# Nanobody variants against a bacterial core-binding domain protein

The target is a bacterial core-binding (CB) domain-containing protein.

Target sequence: MLLSDAAKSYEADKKIEGFSAQTLNAYRIQAKLLIDYFGNININKITTLQLKNYLAESSNSLKLSSLSHRIRFLRSLFGWLHEEDIIELNPASKTKKPRVGNGFRNSLLKEKSNI

Starting nanobody, numbered sequentially along the chain: EVQVVESGGGLVQPGGSLRLSCAASGFHRSKNIRKLGWYRQAPGNQHERVAIITAGDKTDYPDSVKGRFTISRDNAKNTGYLQMNSLKSEDTAVYYCAAEVHLEHIEGYWGQGTQVTVSS

Co-folded model of the target and the binder:
Amino acid sequence: MLLSDAAKSYEADKKIEGFSAQTLNAYRIQAKLLIDYFGNININKITTLQLKNYLAESSNSLKLSSLSHRIRFLRSLFGWLHEEDIIELNPASKTKKPRVGNGFRNSLLKEKSNI
Amino acid sequence: EVQVVESGGGLVQPGGSLRLSCAASGFHRSKNIRKLGWYRQAPGNQHERVAIITAGDKTDYPDSVKGRFTISRDNAKNTGYLQMNSLKSEDTAVYYCAAEVHLEHIEGYWGQGTQVTVSS
Repeated sequence: MLLSDAAKSYEADKKIEGFSAQTLNAYRIQAKLLIDYFGNININKITTLQLKNYLAESSNSLKLSSLSHRIRFLRSLFGWLHEEDIIELNPASKTKKPRVGNGFRNSLLKEKSNI
Repeated sequence: EVQVVESGGGLVQPGGSLRLSCAASGFHRSKNIRKLGWYRQAPGNQHERVAIITAGDKTDYPDSVKGRFTISRDNAKNTGYLQMNSLKSEDTAVYYCAAEVHLEHIEGYWGQGTQVTVSS
């Protein structure tokens, strides 16, 4: 399943779940940003490390509230994909809500050496 | 072409009952409805989900209708139902059904709505 197809299916499901139009529009924007960063790749190729790098690169230009919203979106999207058996592993299960200050950004960049 | 059509709306007195139906069609019989939801909108109000049933037959209701409304479905007929009991004037609205179907992807289809009016 391509990332664009996953985003469309996710939006359709959350609309039926009764998410507000405001939330759905915010999530549509987040999905576009995710696709812009990764390209329209197969969703099973996205790793936890790649998501952490995406968040770390984003955090340089974002307010903490915007970064927190992005993390919430990623956890919701990949959690749903895992719950629906579309992906075998949830790459967003280890992403964390940001704290005030720079500690969160440093933890996202620190763990590149594990193979 | 996939279609979702509501029926069973009408005028009813307070305390009365109605049963709404939601027929989904236009896809191969090997495909099943995954989720089905009922929504309502009164003039000047936001949309409200009043019931949902999942692929695993789990149901959920807001407090405003819990205990009075019951969602069900018949997968063999690709049809969902909303049993509405103990109706109140505040239940007056246009009621919409939506069905989630797994075709090539997971897709949602919405009906045109059916009017329910609760009035003395």

All structures and binding outcomes described here are computed predictions rather than measurements.

## I106L

Following I106L, the binder is predicted to bind much more weakly than the starting design, which remains the current lead. In the binder's CDR3, I106 makes a backbone hydrogen bond to target S9 and rests against target W80. With leucine, the complex cannot be modelled reliably. The two side chains match in size and are both hydrophobic, so the difference probably lies in shape: isoleucine branches right next to the backbone, which may suit both the loop and the surface beneath it.

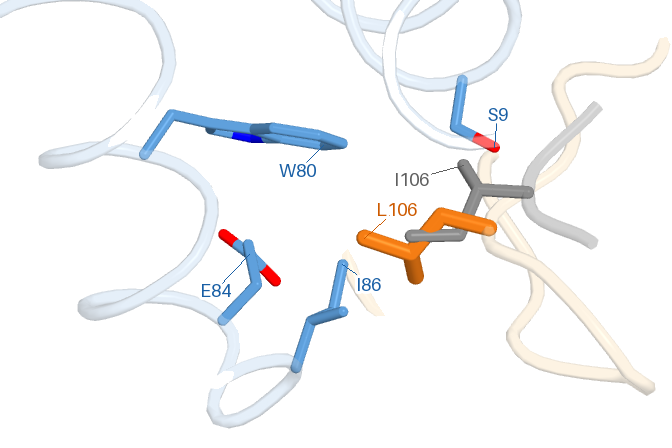
The I106L edit near target S9, W80, E84 and I86, with the old side chain in gray, the new one in orange and target residues in blue. Each close-up shows one of several predicted models, with close polar atoms joined by dashes; the text goes by what most predictions agree on, which may be fewer bonds.

## I52P

The I52P variant's predicted affinity falls below that of the current lead. I52, in CDR2, lies against target I16 and E17, and the proline variant has no dependable placement on the target. Proline offers less reach and constrains the backbone, either of which could spoil that fit.

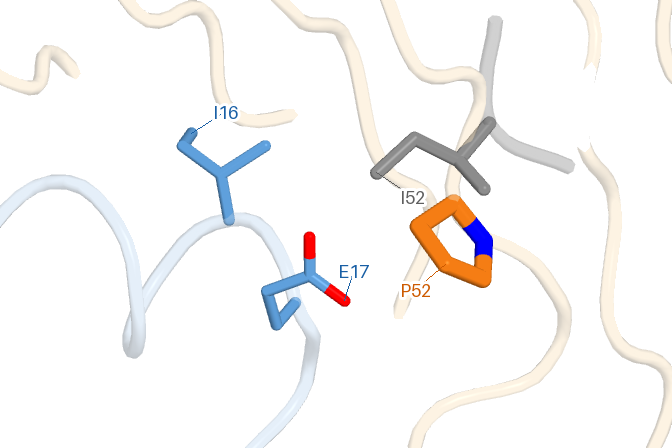
The I52P edit beside target I16 and E17.

## R34N+K35N+E100N

For R34N+K35N+E100N, the direction of predicted binding is steeply downward. In CDR1, R34 forms a salt bridge with target E84, and K35 pairs with target D13 and E17. E100, in CDR3, touches target D13 and I16. With three asparagines, the binding mode becomes uncertain. Losing two positive charges opposite an acidic surface is a plausible cause, though the edits cannot be judged separately.

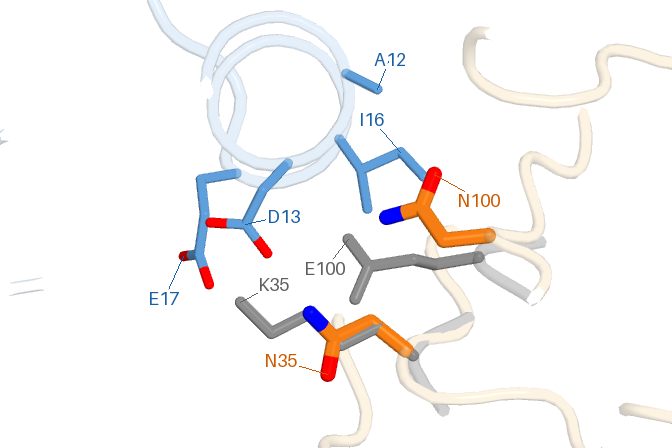
K35N and E100N near target A12, D13, I16 and E17, with the variant laid onto the earlier design's pose.

## E100L

Following E100L, the binder is expected to bind much more strongly, and this variant becomes the current lead. The glutamate lies against target D13 and I16, which puts its negative charge close to that of D13. Leucine keeps both contacts and adds target A12. The likely benefit is twofold: the repulsion disappears, and a nonpolar side chain now covers a nonpolar patch of the target helix.

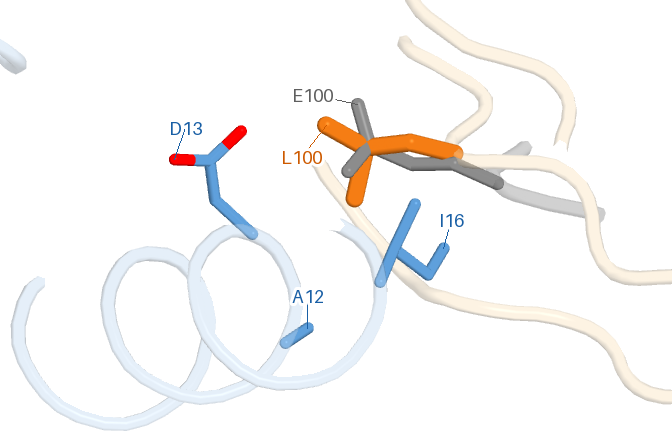
The E100L edit facing target A12, D13 and I16.

## L100I

The L100I variant's computed affinity sinks far below that of the current lead, so L100 stays. Where leucine fits against target A12, D13 and I16, isoleucine leaves the binder without a convincing position. Removing the charge is apparently not enough. This site seems to need leucine's shape, the reverse of the preference at binder position 106.

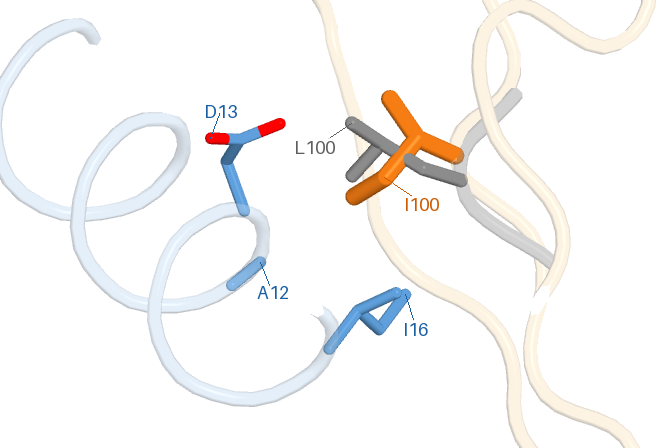
The L100I edit facing target A12, D13 and I16.

## H102R

With H102R, predicted binding moves upward, and the edit joins E100L in the current lead. The CDR3 histidine has no persistent partner on the target, whereas arginine hydrogen-bonds to the backbone of target E84. Binder H105 also picks up a contact with target M1. Arginine's length probably lets it donate a hydrogen bond that histidine cannot reach. Although E84 is acidic, the modelled partner is its main chain.

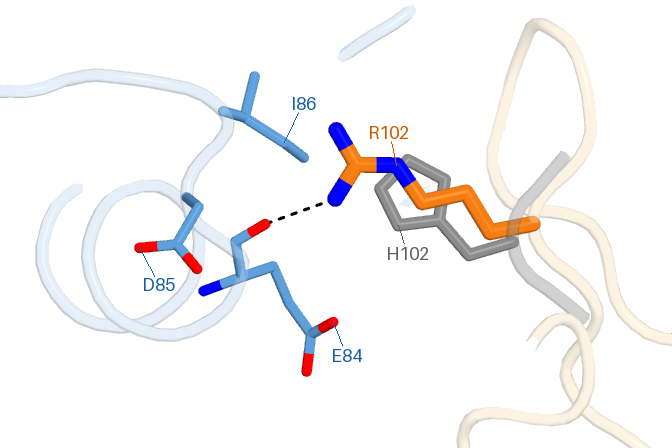
The H102R edit near target E84, D85 and I86.

## G108Y

Following G108Y, the binder is predicted to hold the target far more weakly than the current lead does. G108, in CDR3, only grazes target A12, while tyrosine lies against both A12 and K15. Elsewhere, however, binder H105 loses target M1, binder I106 loses a contact with target E84, and framework W110 loses target K15. The ring seems to make room for itself at the expense of the surrounding interface.

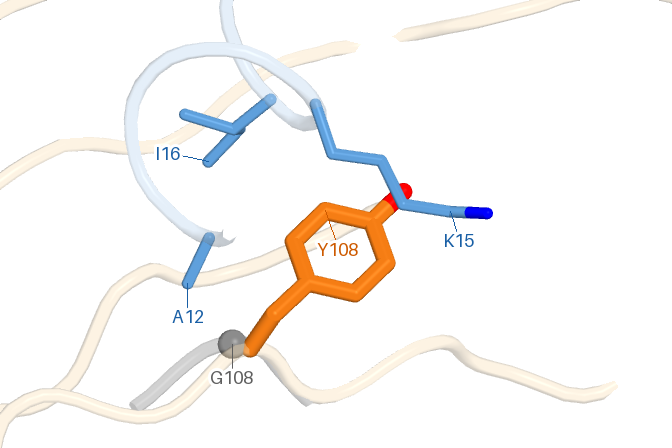
The G108Y edit beside target A12, K15 and I16.

## R102T

The R102T variant's modelled affinity drops below that of the current lead. Threonine gives up the hydrogen bond to the backbone of target E84 and finds no lasting replacement. Binder R34 now bonds to that backbone, binder I106 trades target E84 for I86, and binder H105 loses target M1. The rearrangement apparently does not compensate, which supports the value of arginine's reach.

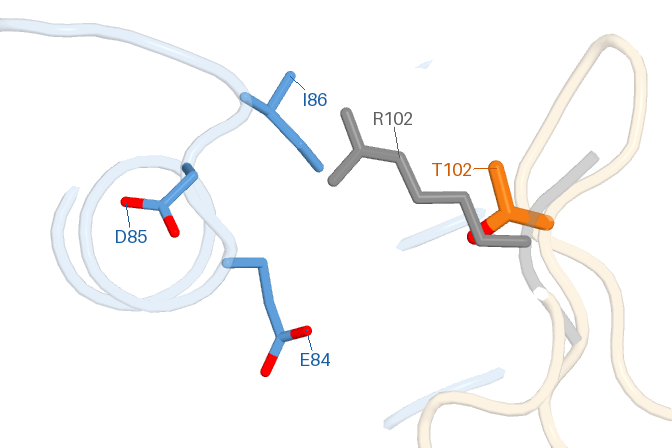
The R102T edit near target E84, D85 and I86.

## A99M+R102Q+I106N

For A99M+R102Q+I106N, expected binding heads sharply downward. In the current lead's CDR3, A99 brushes target I16, R102 bonds to the backbone of target E84, and I106 leans on target W80 and E84. The variant yields no trustworthy complex. Added bulk at 99, lost charge at 102 and a polar group at 106 could each contribute.

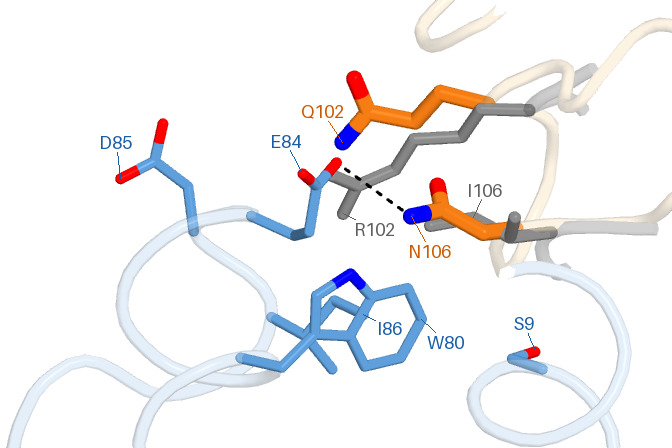
I106N and R102Q near target S9, W80, E84, D85 and I86.

## H105L

Following H105L, the binder is predicted to bind about as strongly as before, and the current lead keeps its histidine. Both side chains at this CDR3 position rest against target M1 and D5. That suggests a contact needing some surface to lean on, with no special requirement for histidine's ring or polarity.

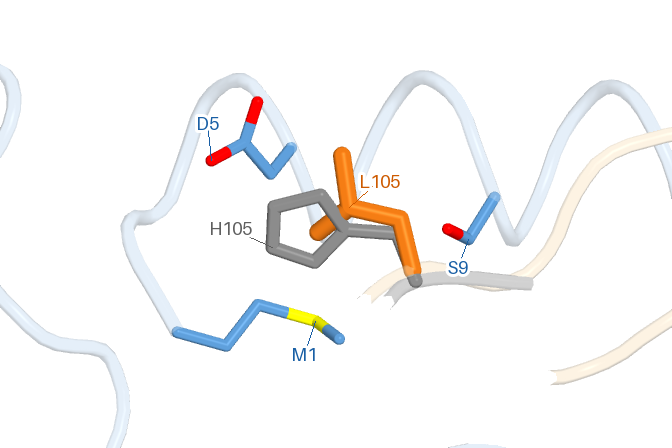
The H105L edit beside target M1, D5 and S9.

## H28T

The H28T variant's predicted affinity stays level with that of the current lead, and the edit is not kept. Neither histidine nor threonine at this CDR1 position engages the target consistently. A residue can belong to a CDR and still sit outside the interface.

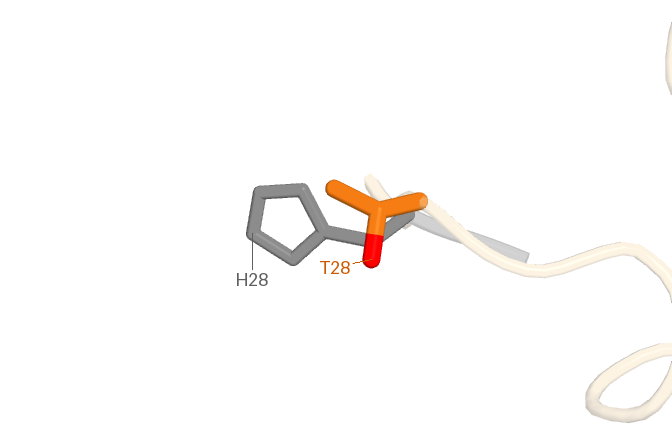
The H28T edit, with no target residue close enough to draw.

## R34K+A98I+H105A

With R34K+A98I+H105A, computed binding takes a large step down from the current lead. K34 preserves the salt bridge with target E84, and I98, in CDR3, makes fuller contact with target I16 than alanine does. A105 retains target D5 but loses M1, and binder I106 loses target E84. Meanwhile, binder Y39 gains a hydrogen bond to the backbone of target K15, and binder E107 gains packing and a salt bridge with target K8. These mixed changes do not readily explain so large a loss.

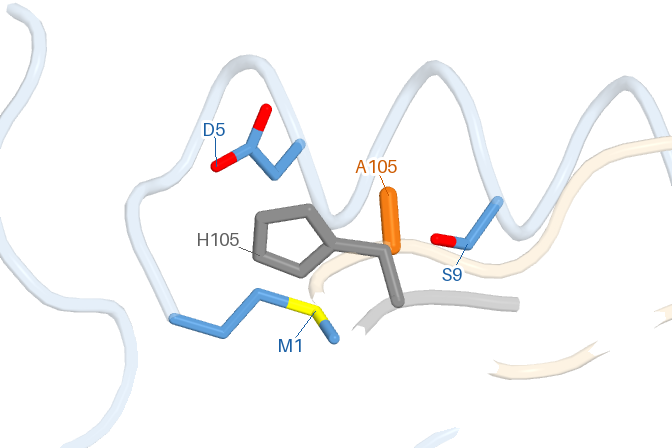
The H105A edit beside target M1, D5 and S9.

## R29L+I33L+H105L

Following R29L+I33L+H105L, the binder is predicted to bind more strongly, and all three edits enter the current lead alongside E100L and H102R. Positions 29 and 33, in CDR1, make no sustained target contact before or after, and L105 touches target M1 and D5 just as histidine does. The contacts therefore do not explain the gain. Since H105L alone is neutral, the CDR1 edits probably contribute, perhaps through the loop's conformation, but neither is tested separately.

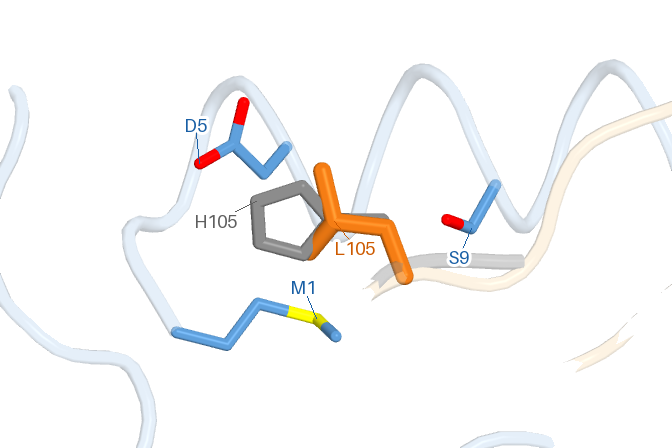
The H105L edit in this combination, near target M1, D5 and S9.

## A98G

The A98G variant's expected affinity roughly matches that of the current lead, which retains A98. Alanine and glycine both make only glancing contact with target I16, so the methyl group appears to add little to the interface.

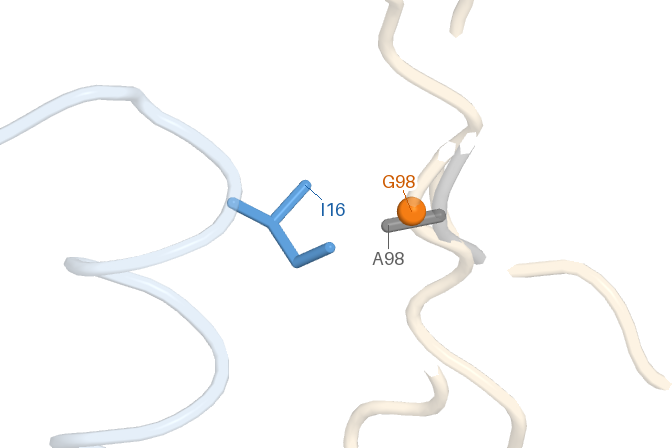
The A98G edit near target I16.

## K35N+L105R+G108W

For K35N+L105R+G108W, the predicted direction of binding is strongly downward. The edits remove K35's salt bridges to target D13 and E17, put a charge where L105 meets target M1 and D5, and place a large ring next to target A12. No well-defined complex results. The outcome echoes the earlier variants containing K35N or G108Y, without showing which edit matters most.

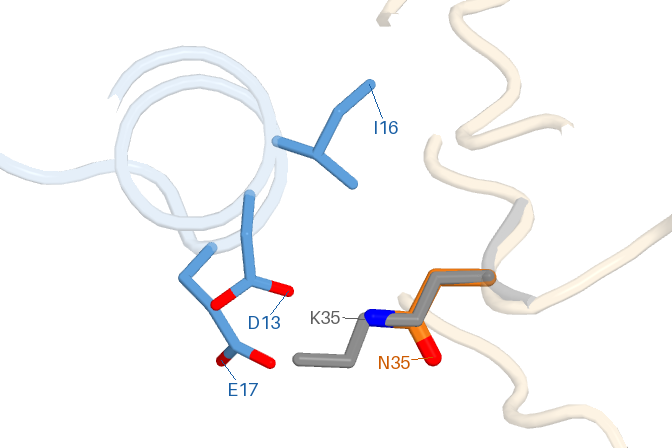
K35N near target D13, I16 and E17, with the variant laid onto the earlier design's pose.

## H28T+G56S+G108A

Following H28T+G56S+G108A, modelled binding is about as strong as before, and the current lead is unchanged. Position 28 and CDR2 position 56 remain without regular target partners. At 108, glycine's faint contact with target A12 gives way to alanine resting on target I16. There seems to be room for a methyl group here, in contrast to tyrosine's ring.

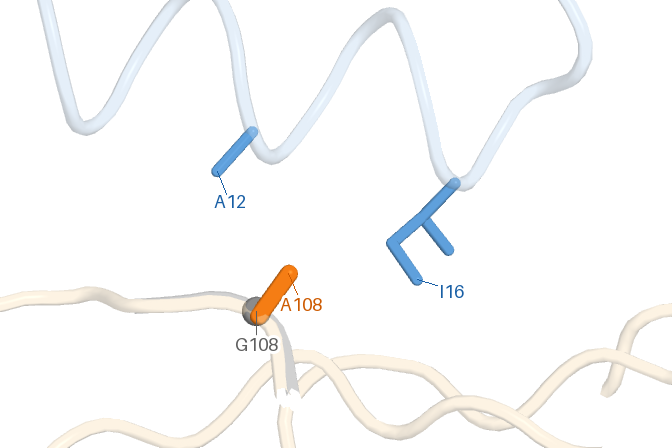
The G108A edit beside target A12 and I16.

## I52E

The I52E variant's predicted affinity falls far below that of the current lead. Isoleucine covers target I16 and E17, whereas glutamate only skims E17. Framework R49 also loses its salt bridge to target E17, and binder K35 no longer packs against that residue, though binder I106 gains packing with target S9. An acid beside target E17 probably repels it and unsettles its other partners. Together with I52P, this argues for a substantial hydrophobic side chain here.

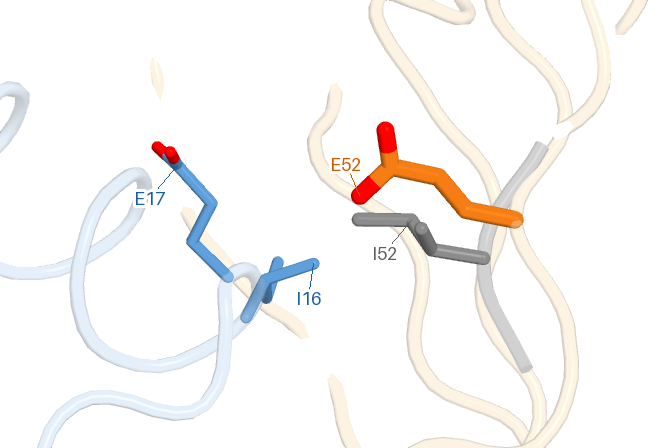
The I52E edit beside target I16 and E17.

## R34Y+K35H+A98W

With R34Y+K35H+A98W, predicted binding declines steeply. Tyrosine and a mostly neutral histidine are poor substitutes for the charges that pair with target E84, D13 and E17, and tryptophan may crowd target I16, which A98 only just reaches. The binder's position on the target is unresolved in this variant, so these remain inferences about the combination.

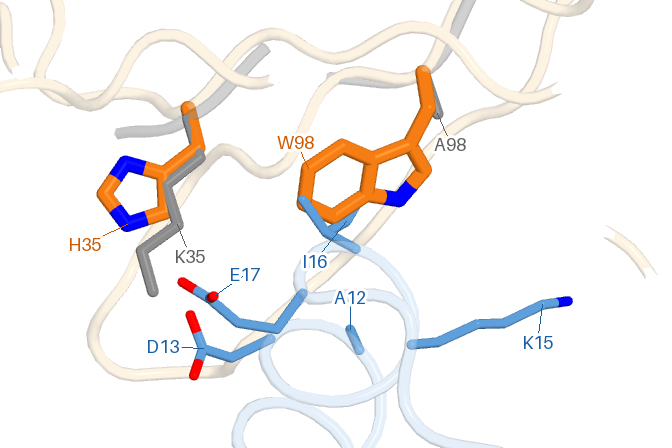
K35H and A98W near target A12, D13, K15, I16 and E17, with the variant laid onto the earlier design's pose.

## K58R

Following K58R, the binder is expected to bind about as well as the current lead, and the edit is not carried forward. It preserves the positive charge at a CDR2 position where neither side chain maintains contact with the target.

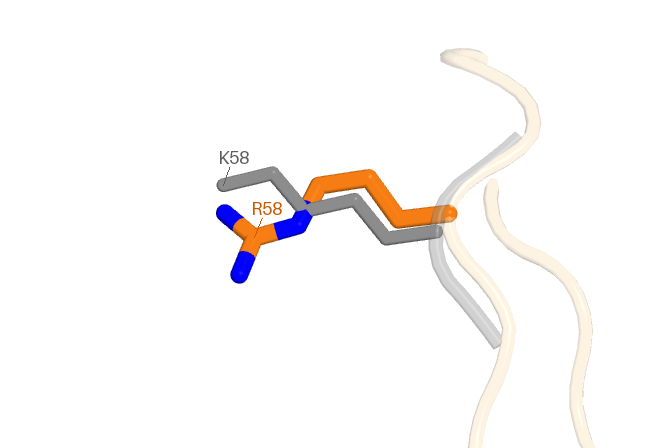
The K58R edit, with no target residue close enough to draw.

## The final design

The best design overall is R29L+I33L+E100L+H102R+H105L. It is predicted to bind far more strongly than the starting nanobody, and its interface is modelled with confidence.

Final sequence: EVQVVESGGGLVQPGGSLRLSCAASGFHLSKNLRKLGWYRQAPGNQHERVAIITAGDKTDYPDSVKGRFTISRDNAKNTGYLQMNSLKSEDTAVYYCAALVRLELIEGYWGQGTQVTVSS

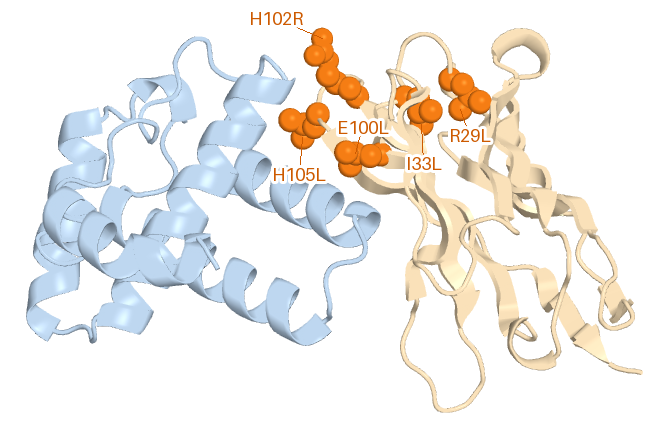
The whole final complex, with the target in pale blue, the binder in pale orange and side chains that differ from the start as orange spheres.

## What this target wants from a binder

The predictions favor hydrophobic cover around target I16, supplied by binder I52 and L100 and by framework Y39 and W110. Binder I106 provides another nonpolar contact at target W80. Shape matters at both sites, with leucine preferred at 100 and isoleucine at 106.

Around this packing, they favor long, positively charged side chains. Binder K35 pairs with target D13 and E17, binder R49 with target E17, and binder R34 with target E84, whose backbone also accepts a hydrogen bond from binder R102. The case for Y39, R49 and W110 rests on modelled contacts alone, and R34 and K35 are edited only in combinations.

The binder appears to tolerate histidine or leucine at 105, glycine or alanine at 98 and 108, and the edits tried at 28, 56 and 58. Leucines at 29 and 33 are favored as a group with L105, for reasons the contacts do not reveal.

The predictions argue against acidic residues at binder positions 52 and 100, proline at 52, a large ring at 108, and combinations that strip the charges from 34 and 35. They also caution against assuming that leucine and isoleucine are interchangeable, or that a new contact improves the interface as a whole.